# Mutating a nanobody against the chaperone modulator CbpM

A surface that mixes exposed aromatic rings with charged and polar groups poses a double problem: a binder must cover the nonpolar parts while replacing the water it strips from the polar ones. The site considered here, on the chaperone modulator CbpM from Pseudoalteromonas, is such a surface, and the binder is a nanobody (VHH). All structures, and every gain, loss or tie in binding, are computational estimates rather than measurements.

Target sequence: MQIIVTQKEDLLTSTELCLSSDINEAILYELVEHSIAVPIEGKHVAEWKFTVSAVTLVKKAARIQHDFSLDWSAIALILQLLNERDELILENEMLKRHLSRFNHLE

Starting nanobody: QVQLVESGGGLVQAGDSLRLSCAASGLTFSDYVMGWFRQAPGREREFVASIFDSGYTSYGTDSVKGRFAISRDNAKNTMYLQMNSLKPEDTAVYYCAAGRPGGFRERVEYWGQGTQVTVSS

Modelled complex:
């Protein structure tokens, strides 16, 4: 299996995204409406193209919806907050590495 | 030059119905997600409903869902909002909106000037 996420030319159609993420087209419209899945090109559903990274995010959104029965606007906010948390964790780890190089007292 | 022109607003009694229209010009209508937003005095503008070119629809709140119905006629470059069982809390300026797929609720490209809907008790 190729790691498609590393290739910009590997785009998914709406059908491929739905199949890969185990969602139907109605859910795809909701995810697009709420910017959870953002088509990078195409004006109509038949022409939409998504990056492979959309599969991971769509699956995460669908799992949250299933586990918590939340509306899609709440799920979009949760995903945004999780991303911000991940960015802060990365920044914290980077700062800790800088401190550990120069600081042996702690 | 893109123009979105709303019509059909007015003063009605609670329980009445109204149908809003939005006539679009200066754009390829079928390329756009169309929708309605509303803004009551002293409140932030809120999403009411949207409709994709395919006819797929989405609604903002449960209080709107089941009472309001969005539709579009791509041949006439017109979008509609049928509002049934109107309540005083539906009183607002209603805005026609057009945007691209992906984040329509946050990234409206074109706004109409708005039409006033007033529902008296």
């Amino acid at each position: 299996m190729q790691i498609i996420v590393t290739q910009k030319e590997d785009l998914l159609t709406s059908t491929e995204l739905c199949l890969s993420s185990d969602i139907n087209e109605a859910i795809l419209y909701e995810l697009v409406e709420h910017s959870i899945a953002v088509p990078i090109e195409g004006k109509h559903v038949a022409e939409w193209k998504f990056t492979v990274s959309a599969v991971t995010l769509v699956k995460k959104a669908a799992r949250i919806q299933h586990d918590f029965s939340l509306d899609w606007s709440a799920i979009a906010l949760i995903l945004q907050l999780l991303n911000e948390r991940d960015e802060l964790i990365l920044e914290n780890e980077m700062l800790k590495r800088h401190l550990s190089r120069f600081n042996h007292l702690e | 030059q893109v123009q979105l022109v709303e019509s059909g607003g007015g003063l009605v009694q609670a329980g009445d119905s109204l149908r809003l229209s939005c006539a679009a010009s200066g754009l390829t209508f079928s390329d756009y997600v169309m929708g309605w937003f509303r803004q009551a005095p002293g409140r932030e503008r809120e999403f009411v409903a949207s409709i994709f070119d395919s006819g797929y629809t989405s609604y903002g709140t449960d209080s709107v869902k089941g009472r309001f119905a969005i539709s579009r006629d791509n041949a006439k470059n017109t979008m509609y909002l049928q509002m049934n069982s109107l309540k005083p809390e539906d009183t607002a300026v209603y805005y026609c909106a057009a945007g691209r797929p992906g984040g329509f609720r946050e990234r409206v490209e074109y706004w109409g000037q708005g039409t006033q809907v007033t529902v008296s008790s």

Numbering runs sequentially along each chain and follows no antibody scheme. The target offers helical residues A26, Y29, E30, V32, E33 and H34, and loop residues including S35, P39, K43, H44 and W48. The nanobody's CDR2 lies mainly against the helical part, CDR1 reaches target K43, and CDR3 touches both helix and loop. Each mutant is built on and compared with the reference, the best design so far.

## 1. R105K

Binder R105, in CDR3, forms a salt bridge with target E33. Variant R105K is annotated as lowering predicted affinity. No reliable binding pose emerges. Lysine keeps the charge, so the loss may reflect arginine's longer reach and its flat guanidinium group, which can engage both oxygens of a carboxylate.

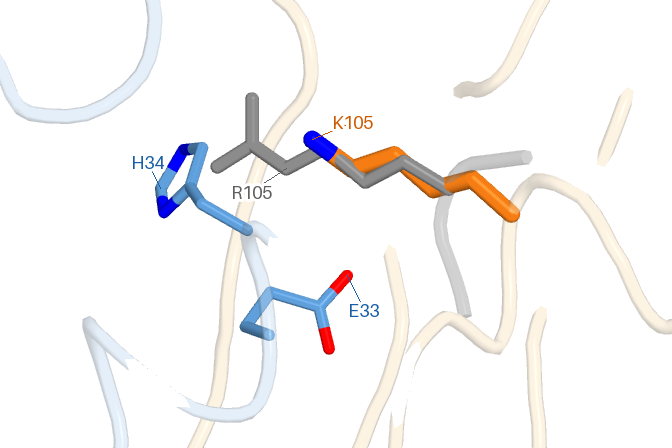
R105K beside target E33 and H34, with the old side chain gray, the new one orange and target residues blue. The close-ups each come from a single predicted structure, whose polar contacts are dashed; the description keeps to bonds found in a majority of the models.

## 2. Y56F

Binder Y56, in CDR2, packs against target A26, Y29 and E30, and hydrogen-bonds to E30 and the A26 backbone. Y56F is evaluated for its predicted effect on binding, and the call is unfavorable. The mutant cannot be placed with confidence. Only the hydroxyl is removed, which suggests that its hydrogen bonding matters alongside the ring's packing.

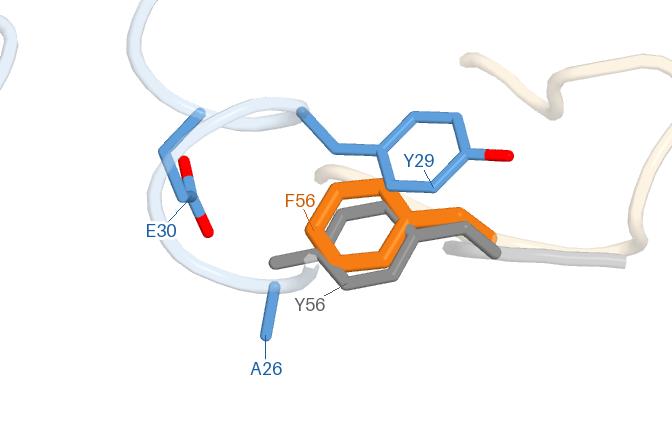
Y56F with target A26, Y29 and E30.

## 3. S58E

Binder S58, in CDR2, rests against target E33. In essence, S58E pushes predicted binding downward. The modelled complex is uncertain, but a carboxylate placed near target E33 and E30 would probably be repelled.

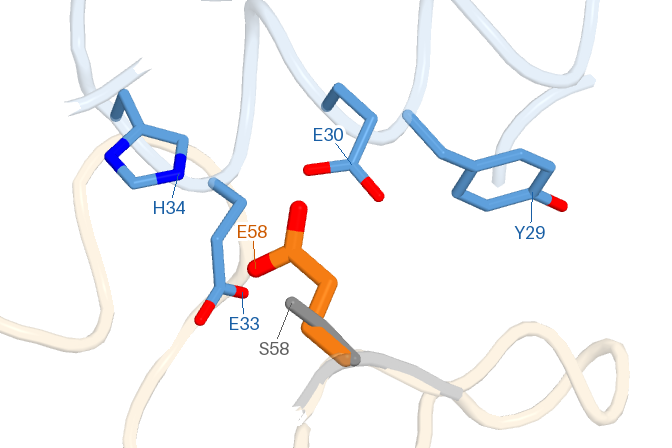
S58E, laid onto the reference pose, with target Y29, E30, E33 and H34.

## 4. F52Y+E109D

Binder F52, in CDR2, packs against target Y29, V32 and W48, while E109, in CDR3, has no stable contact with the target. With F52Y+E109D, the binder is expected to bind more tightly, and this mutant becomes the reference.

Y52 keeps the packing on target Y29 and W48, gives up V32 and adds a hydrogen bond to E33. D109 remains out of steady contact. The added hydroxyl is the likelier cause, since it serves an acidic group at the edge of an aromatic patch, but neither mutation is tested alone.

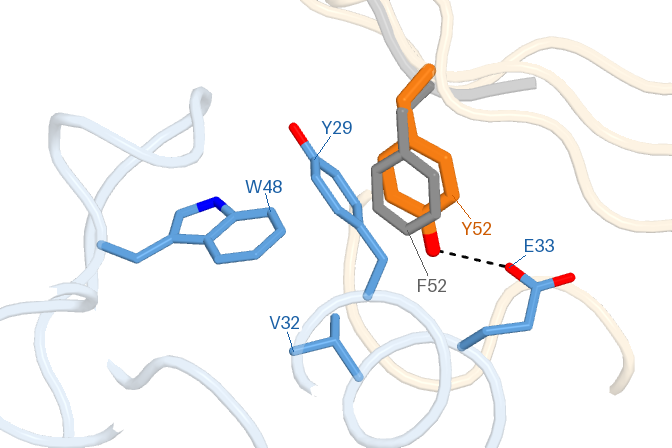
F52Y with target Y29, V32, E33 and W48.

## 5. S54R

Binder S54, in CDR2, hydrogen-bonds to target Y29. For the S54R variant, predicted affinity falls sharply relative to the reference. No dependable pose is found. Arginine can donate hydrogen bonds, but is probably too long to reproduce one made by a short serine.

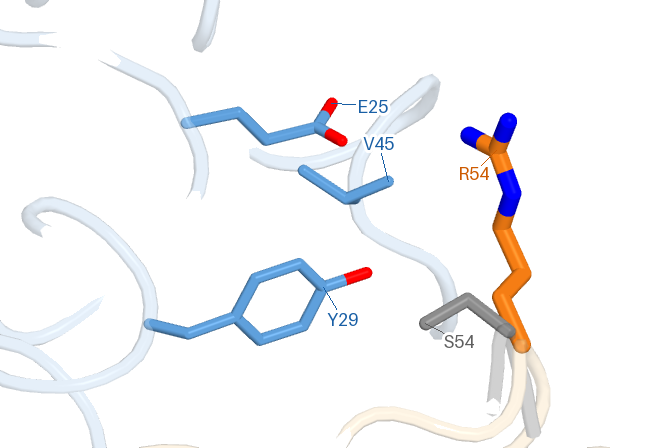
S54R with target E25, Y29 and V45.

## 6. G102D

Binder G102, in CDR3, only grazes target V32 and S35. Against the reference, G102D likely loses on binding by a wide margin. The mutant has no well-defined placement. Glycine may allow a backbone turn or a close approach that a side chain obstructs, even where it makes little contact itself.

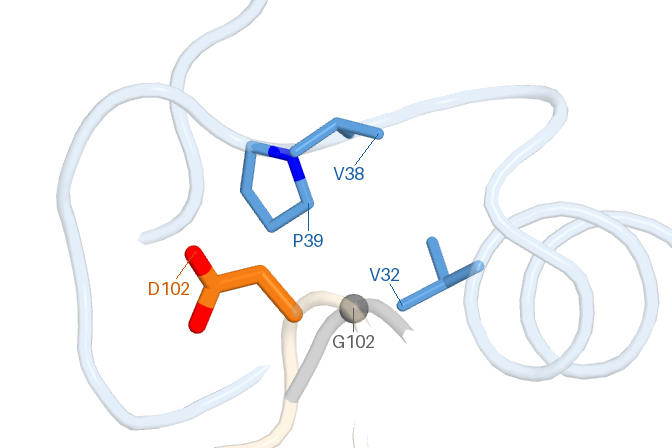
G102D, superposed on the reference pose, with target V32, V38 and P39.

## 7. D31T+D53I

Binder D31, in CDR1, packs against target K43 and forms a salt bridge with it. Binder D53, in CDR2, packs against and hydrogen-bonds to target H44. Variant D31T+D53I is annotated as strongly lowering predicted affinity. Its pose is unresolved. Removing both carboxylates plausibly leaves this target loop without polar partners, although the cost cannot be divided between the mutations.

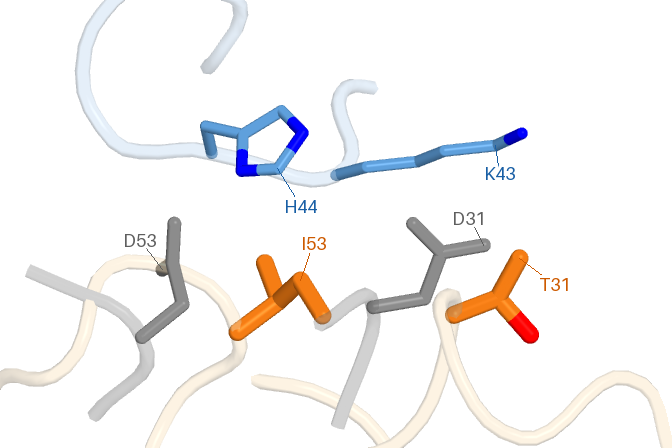
D31T+D53I with target K43 and H44.

## 8. G103R

The backbone of binder G103, in CDR3, hydrogen-bonds to target S35 and to the backbone of V32. G103R is evaluated for its predicted effect on binding, and the call is strongly favorable. It joins F52Y+E109D in the reference.

R103 only brushes target S35 and P39. The glycine's hydrogen bonds disappear, the backbone of binder G102 takes over the bond to S35, and binder Y56 no longer packs on target A26. These contacts do not explain so large a gain. CDR3 may settle into a better conformation, or positive charge may suit this largely acidic target.

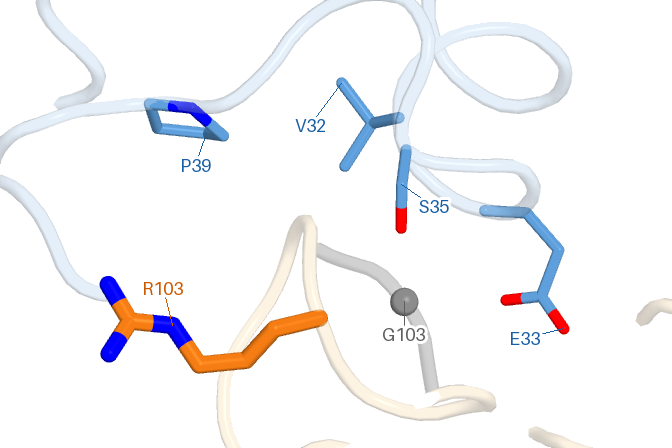
G103R with target V32, E33, S35 and P39.

## 9. G102V

Binder G102 now hydrogen-bonds through its backbone to target S35. In essence, G102V pushes predicted binding steeply downward.

V102 packs on target P39, binder Y56 regains target A26, and the backbones of binder R103 and R105 bond to target E33. However, the S35 bond is lost, binder S50 and Y52 lose their hydrogen bonds to E33, and Y52 leaves target W48. The side chain appears to shift the interface, and the new contacts do not compensate. As with G102D, there seems to be little room here.

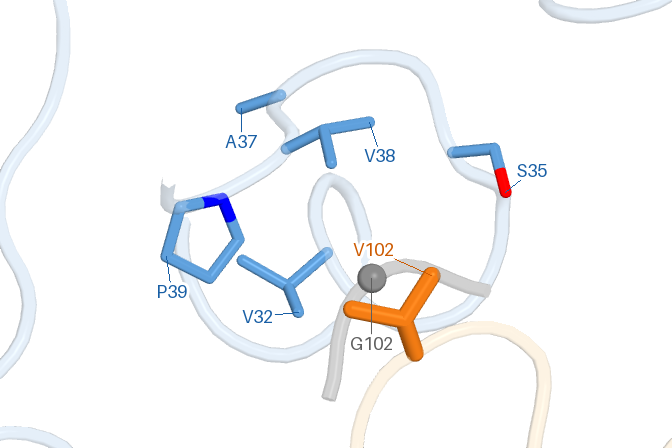
G102V with target V32, S35, A37, V38 and P39.

## 10. D31E+Y52E

Binder D31 pairs with target K43, while binder Y52 packs on target Y29 and W48 and bonds to E33. With D31E+Y52E, the binder is expected to bind far less tightly. No credible pose results. D31E preserves charge, whereas Y52E removes a ring and brings an acid near target E33. The latter is the more probable cause, though it is not isolated.

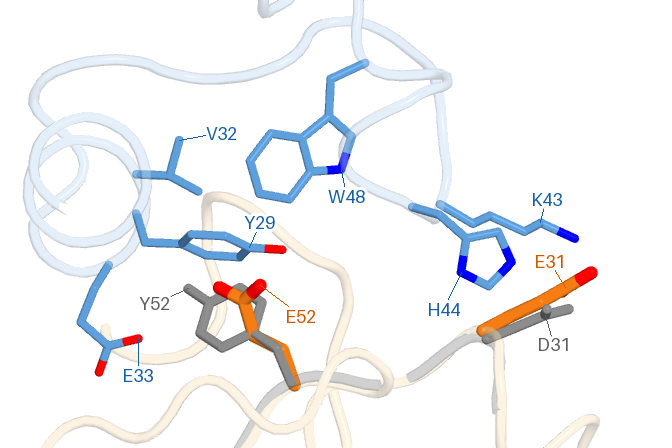
D31E+Y52E, laid onto the reference pose, with target Y29, E33, K43 and W48 among the residues drawn.

## 11. S54F+Y56W

Binder S54 bonds to target Y29, and binder Y56 packs on target Y29 and E30 and bonds to E30. For the S54F+Y56W variant, predicted affinity drops far below that of the reference. The binding geometry is uncertain. Both hydroxyls are gone and both side chains are larger, so lost hydrogen bonds and crowding against the helix are each plausible.

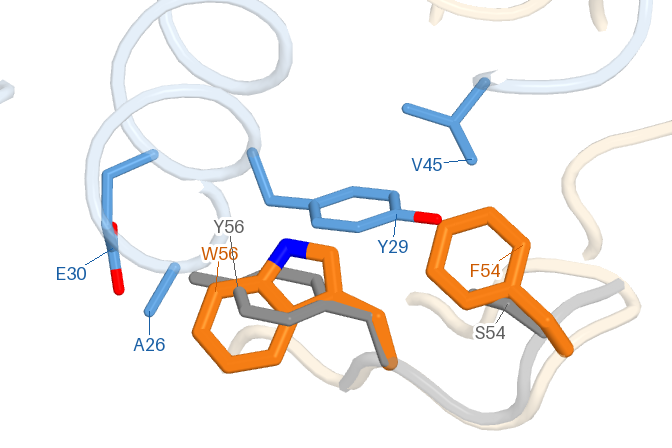
S54F+Y56W, superposed on the reference pose, with target A26, Y29, E30 and V45.

## 12. S54W

Binder S54, the hydrogen-bond partner of target Y29, is here mutated alone. Against the reference, S54W likely loses heavily on binding. The mutant again lacks a reliable pose. Together with S54R and the S54F double mutant, this suggests that the position needs a small polar residue, despite the aromatic surface nearby.

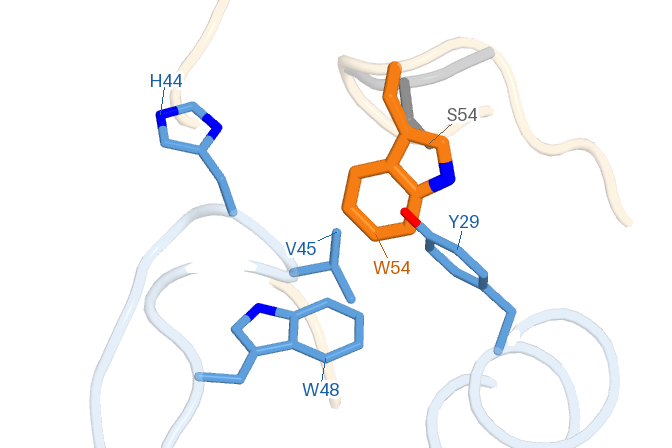
S54W, laid onto the reference pose, with target Y29, H44, V45 and W48.

## 13. R105L

In the current reference, binder R105 both packs against target E33 and forms a salt bridge with it. Variant R105L is annotated as greatly lowering predicted affinity. It cannot be positioned with confidence. Leucine could supply packing, but presumably leaves the target carboxylate without its counter-charge.

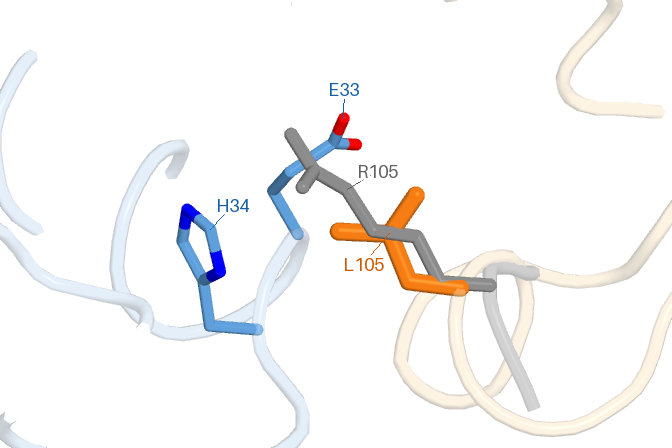
R105L with target E33 and H34.

## 14. D53E

Binder D53 packs against target H44 and hydrogen-bonds to it. D53E is evaluated for its predicted effect on binding, and the call is neutral, so the reference is unchanged. E53 keeps the packing but loses the hydrogen bond, while the backbone of binder S30 gains one to H44. The exchange may be roughly even.

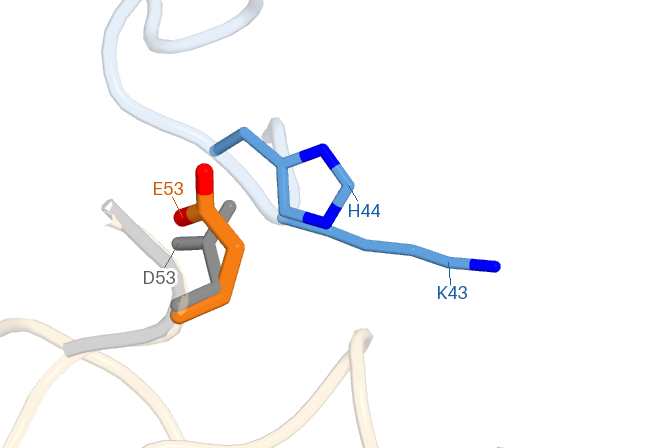
D53E with target K43 and H44.

## 15. D53Y+Y56F

Binder D53 packs on and bonds to target H44, while binder Y56 packs on target Y29 and E30 and bonds to E30. In essence, D53Y+Y56F pushes predicted binding downward. Y53 and F56 retain the packing, but both hydrogen bonds vanish. Y56F is already unfavorable alone in an earlier background, so it could account for the loss, and the effect of D53Y remains open.

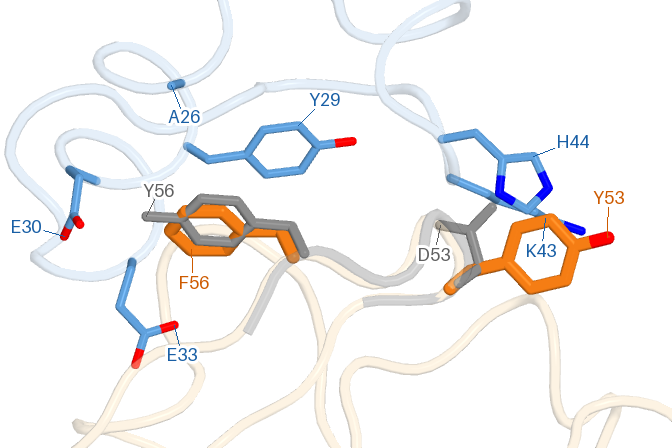
D53Y+Y56F with target A26, Y29, E30, E33, K43 and H44.

## 16. R105G

Binder R105 lies against target E33 and pairs with its charge. With R105G, the binder is expected to bind much less tightly. No trustworthy pose is obtained. Glycine removes both packing and charge, and may loosen CDR3. Taken with the lysine and leucine mutants, this points to a need for arginine's particular combination of charge and shape.

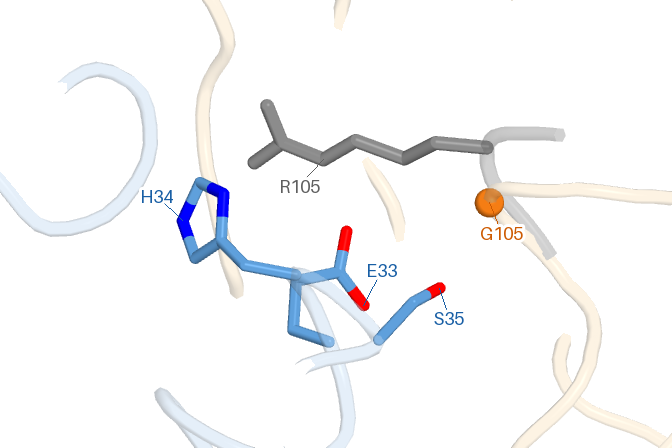
R105G, superposed on the reference pose, with target E33, H34 and S35.

## 17. Y52K+G102L

Binder Y52 contacts target Y29, W48 and E33, and the backbone of binder G102 bonds to target S35. For the Y52K+G102L variant, predicted affinity falls well below the reference, by a large margin. Its placement is ambiguous. Lysine might pair with E33 but cannot reproduce ring packing, and leucine adds bulk where aspartate and valine are already disfavored. Either mutation could be responsible.

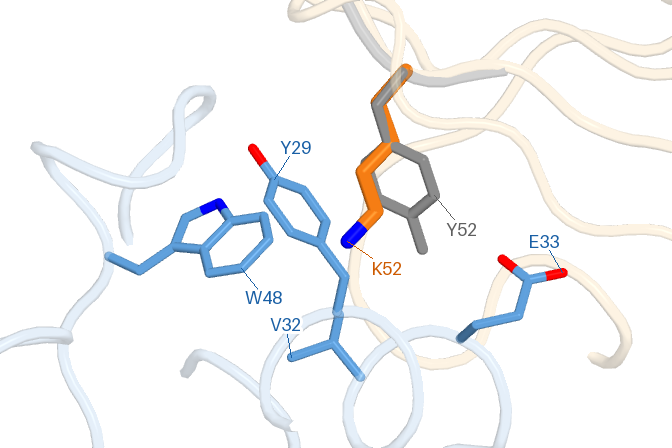
Y52K, laid onto the reference pose, with target Y29, V32, E33 and W48.

## 18. S50N+P101E

Binder S50, in CDR2, hydrogen-bonds to target E33, and binder P101, in CDR3, packs on target W48. Against the reference, S50N+P101E likely loses badly on binding. No convincing complex emerges. Glutamate replaces a rigid, nonpolar ring with a flexible charge beside the tryptophan, and asparagine may not match serine's hydrogen-bond geometry. Their separate effects are unknown.

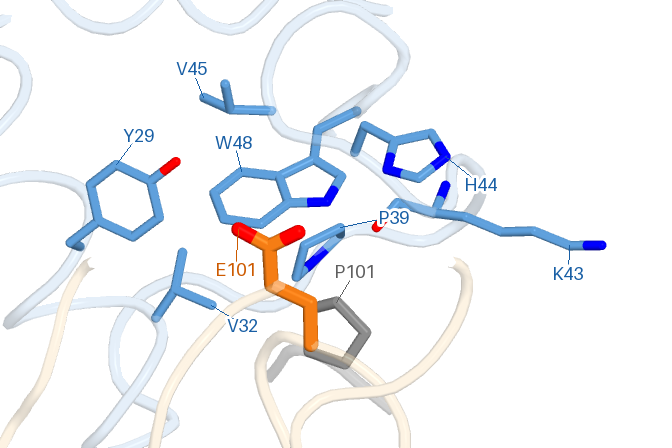
P101E, superposed on the reference pose, with target Y29, V32, P39 and W48 among the residues drawn.

## The final design and what the site favors

The best design is mutant 8, which carries F52Y+G103R+E109D. It is predicted to bind far better than the starting nanobody, and its modelled interface is moderately confident.

Final nanobody: QVQLVESGGGLVQAGDSLRLSCAASGLTFSDYVMGWFRQAPGREREFVASIYDSGYTSYGTDSVKGRFAISRDNAKNTMYLQMNSLKPEDTAVYYCAAGRPGRFRERVDYWGQGTQVTVSS

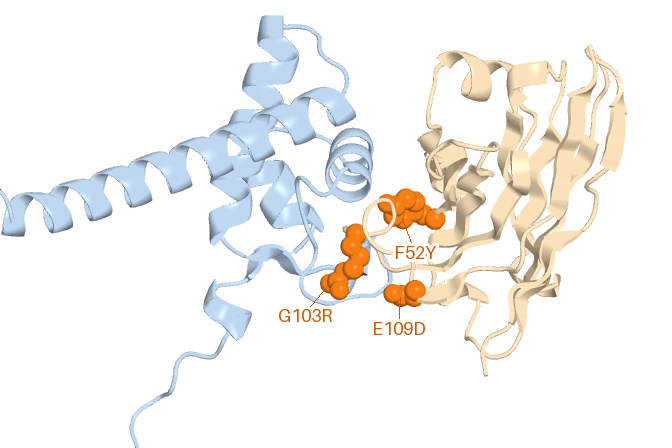
The final complex, with the target pale blue, the binder pale orange and the side chains that differ from the start as orange spheres.

The predictions favor a binder that surrounds target E33 with suitable partners: arginine at 105 for the salt bridge, and hydroxyls at 50 and 52. Target Y29 and W48 are best covered by rings, here binder Y52, Y56 and P101, with the Y56 hydroxyl also serving target E30. A small serine at binder position 54 suits target Y29. Acids at binder positions 31 and 53 meet target K43 and H44, and position 53 accepts either aspartate or glutamate. The preferences at 31, 50, 52 and 101 rest on paired mutations and are less certain.

In CDR3, the predictions favor glycine at 102, whose backbone bonds to target S35, and arginine at 103, although its contacts do not reveal why. They disfavor large side chains at binder position 54, every side chain tried at 102, new acids near target E33, removal of the Y56 hydroxyl and replacement of R105, even by lysine.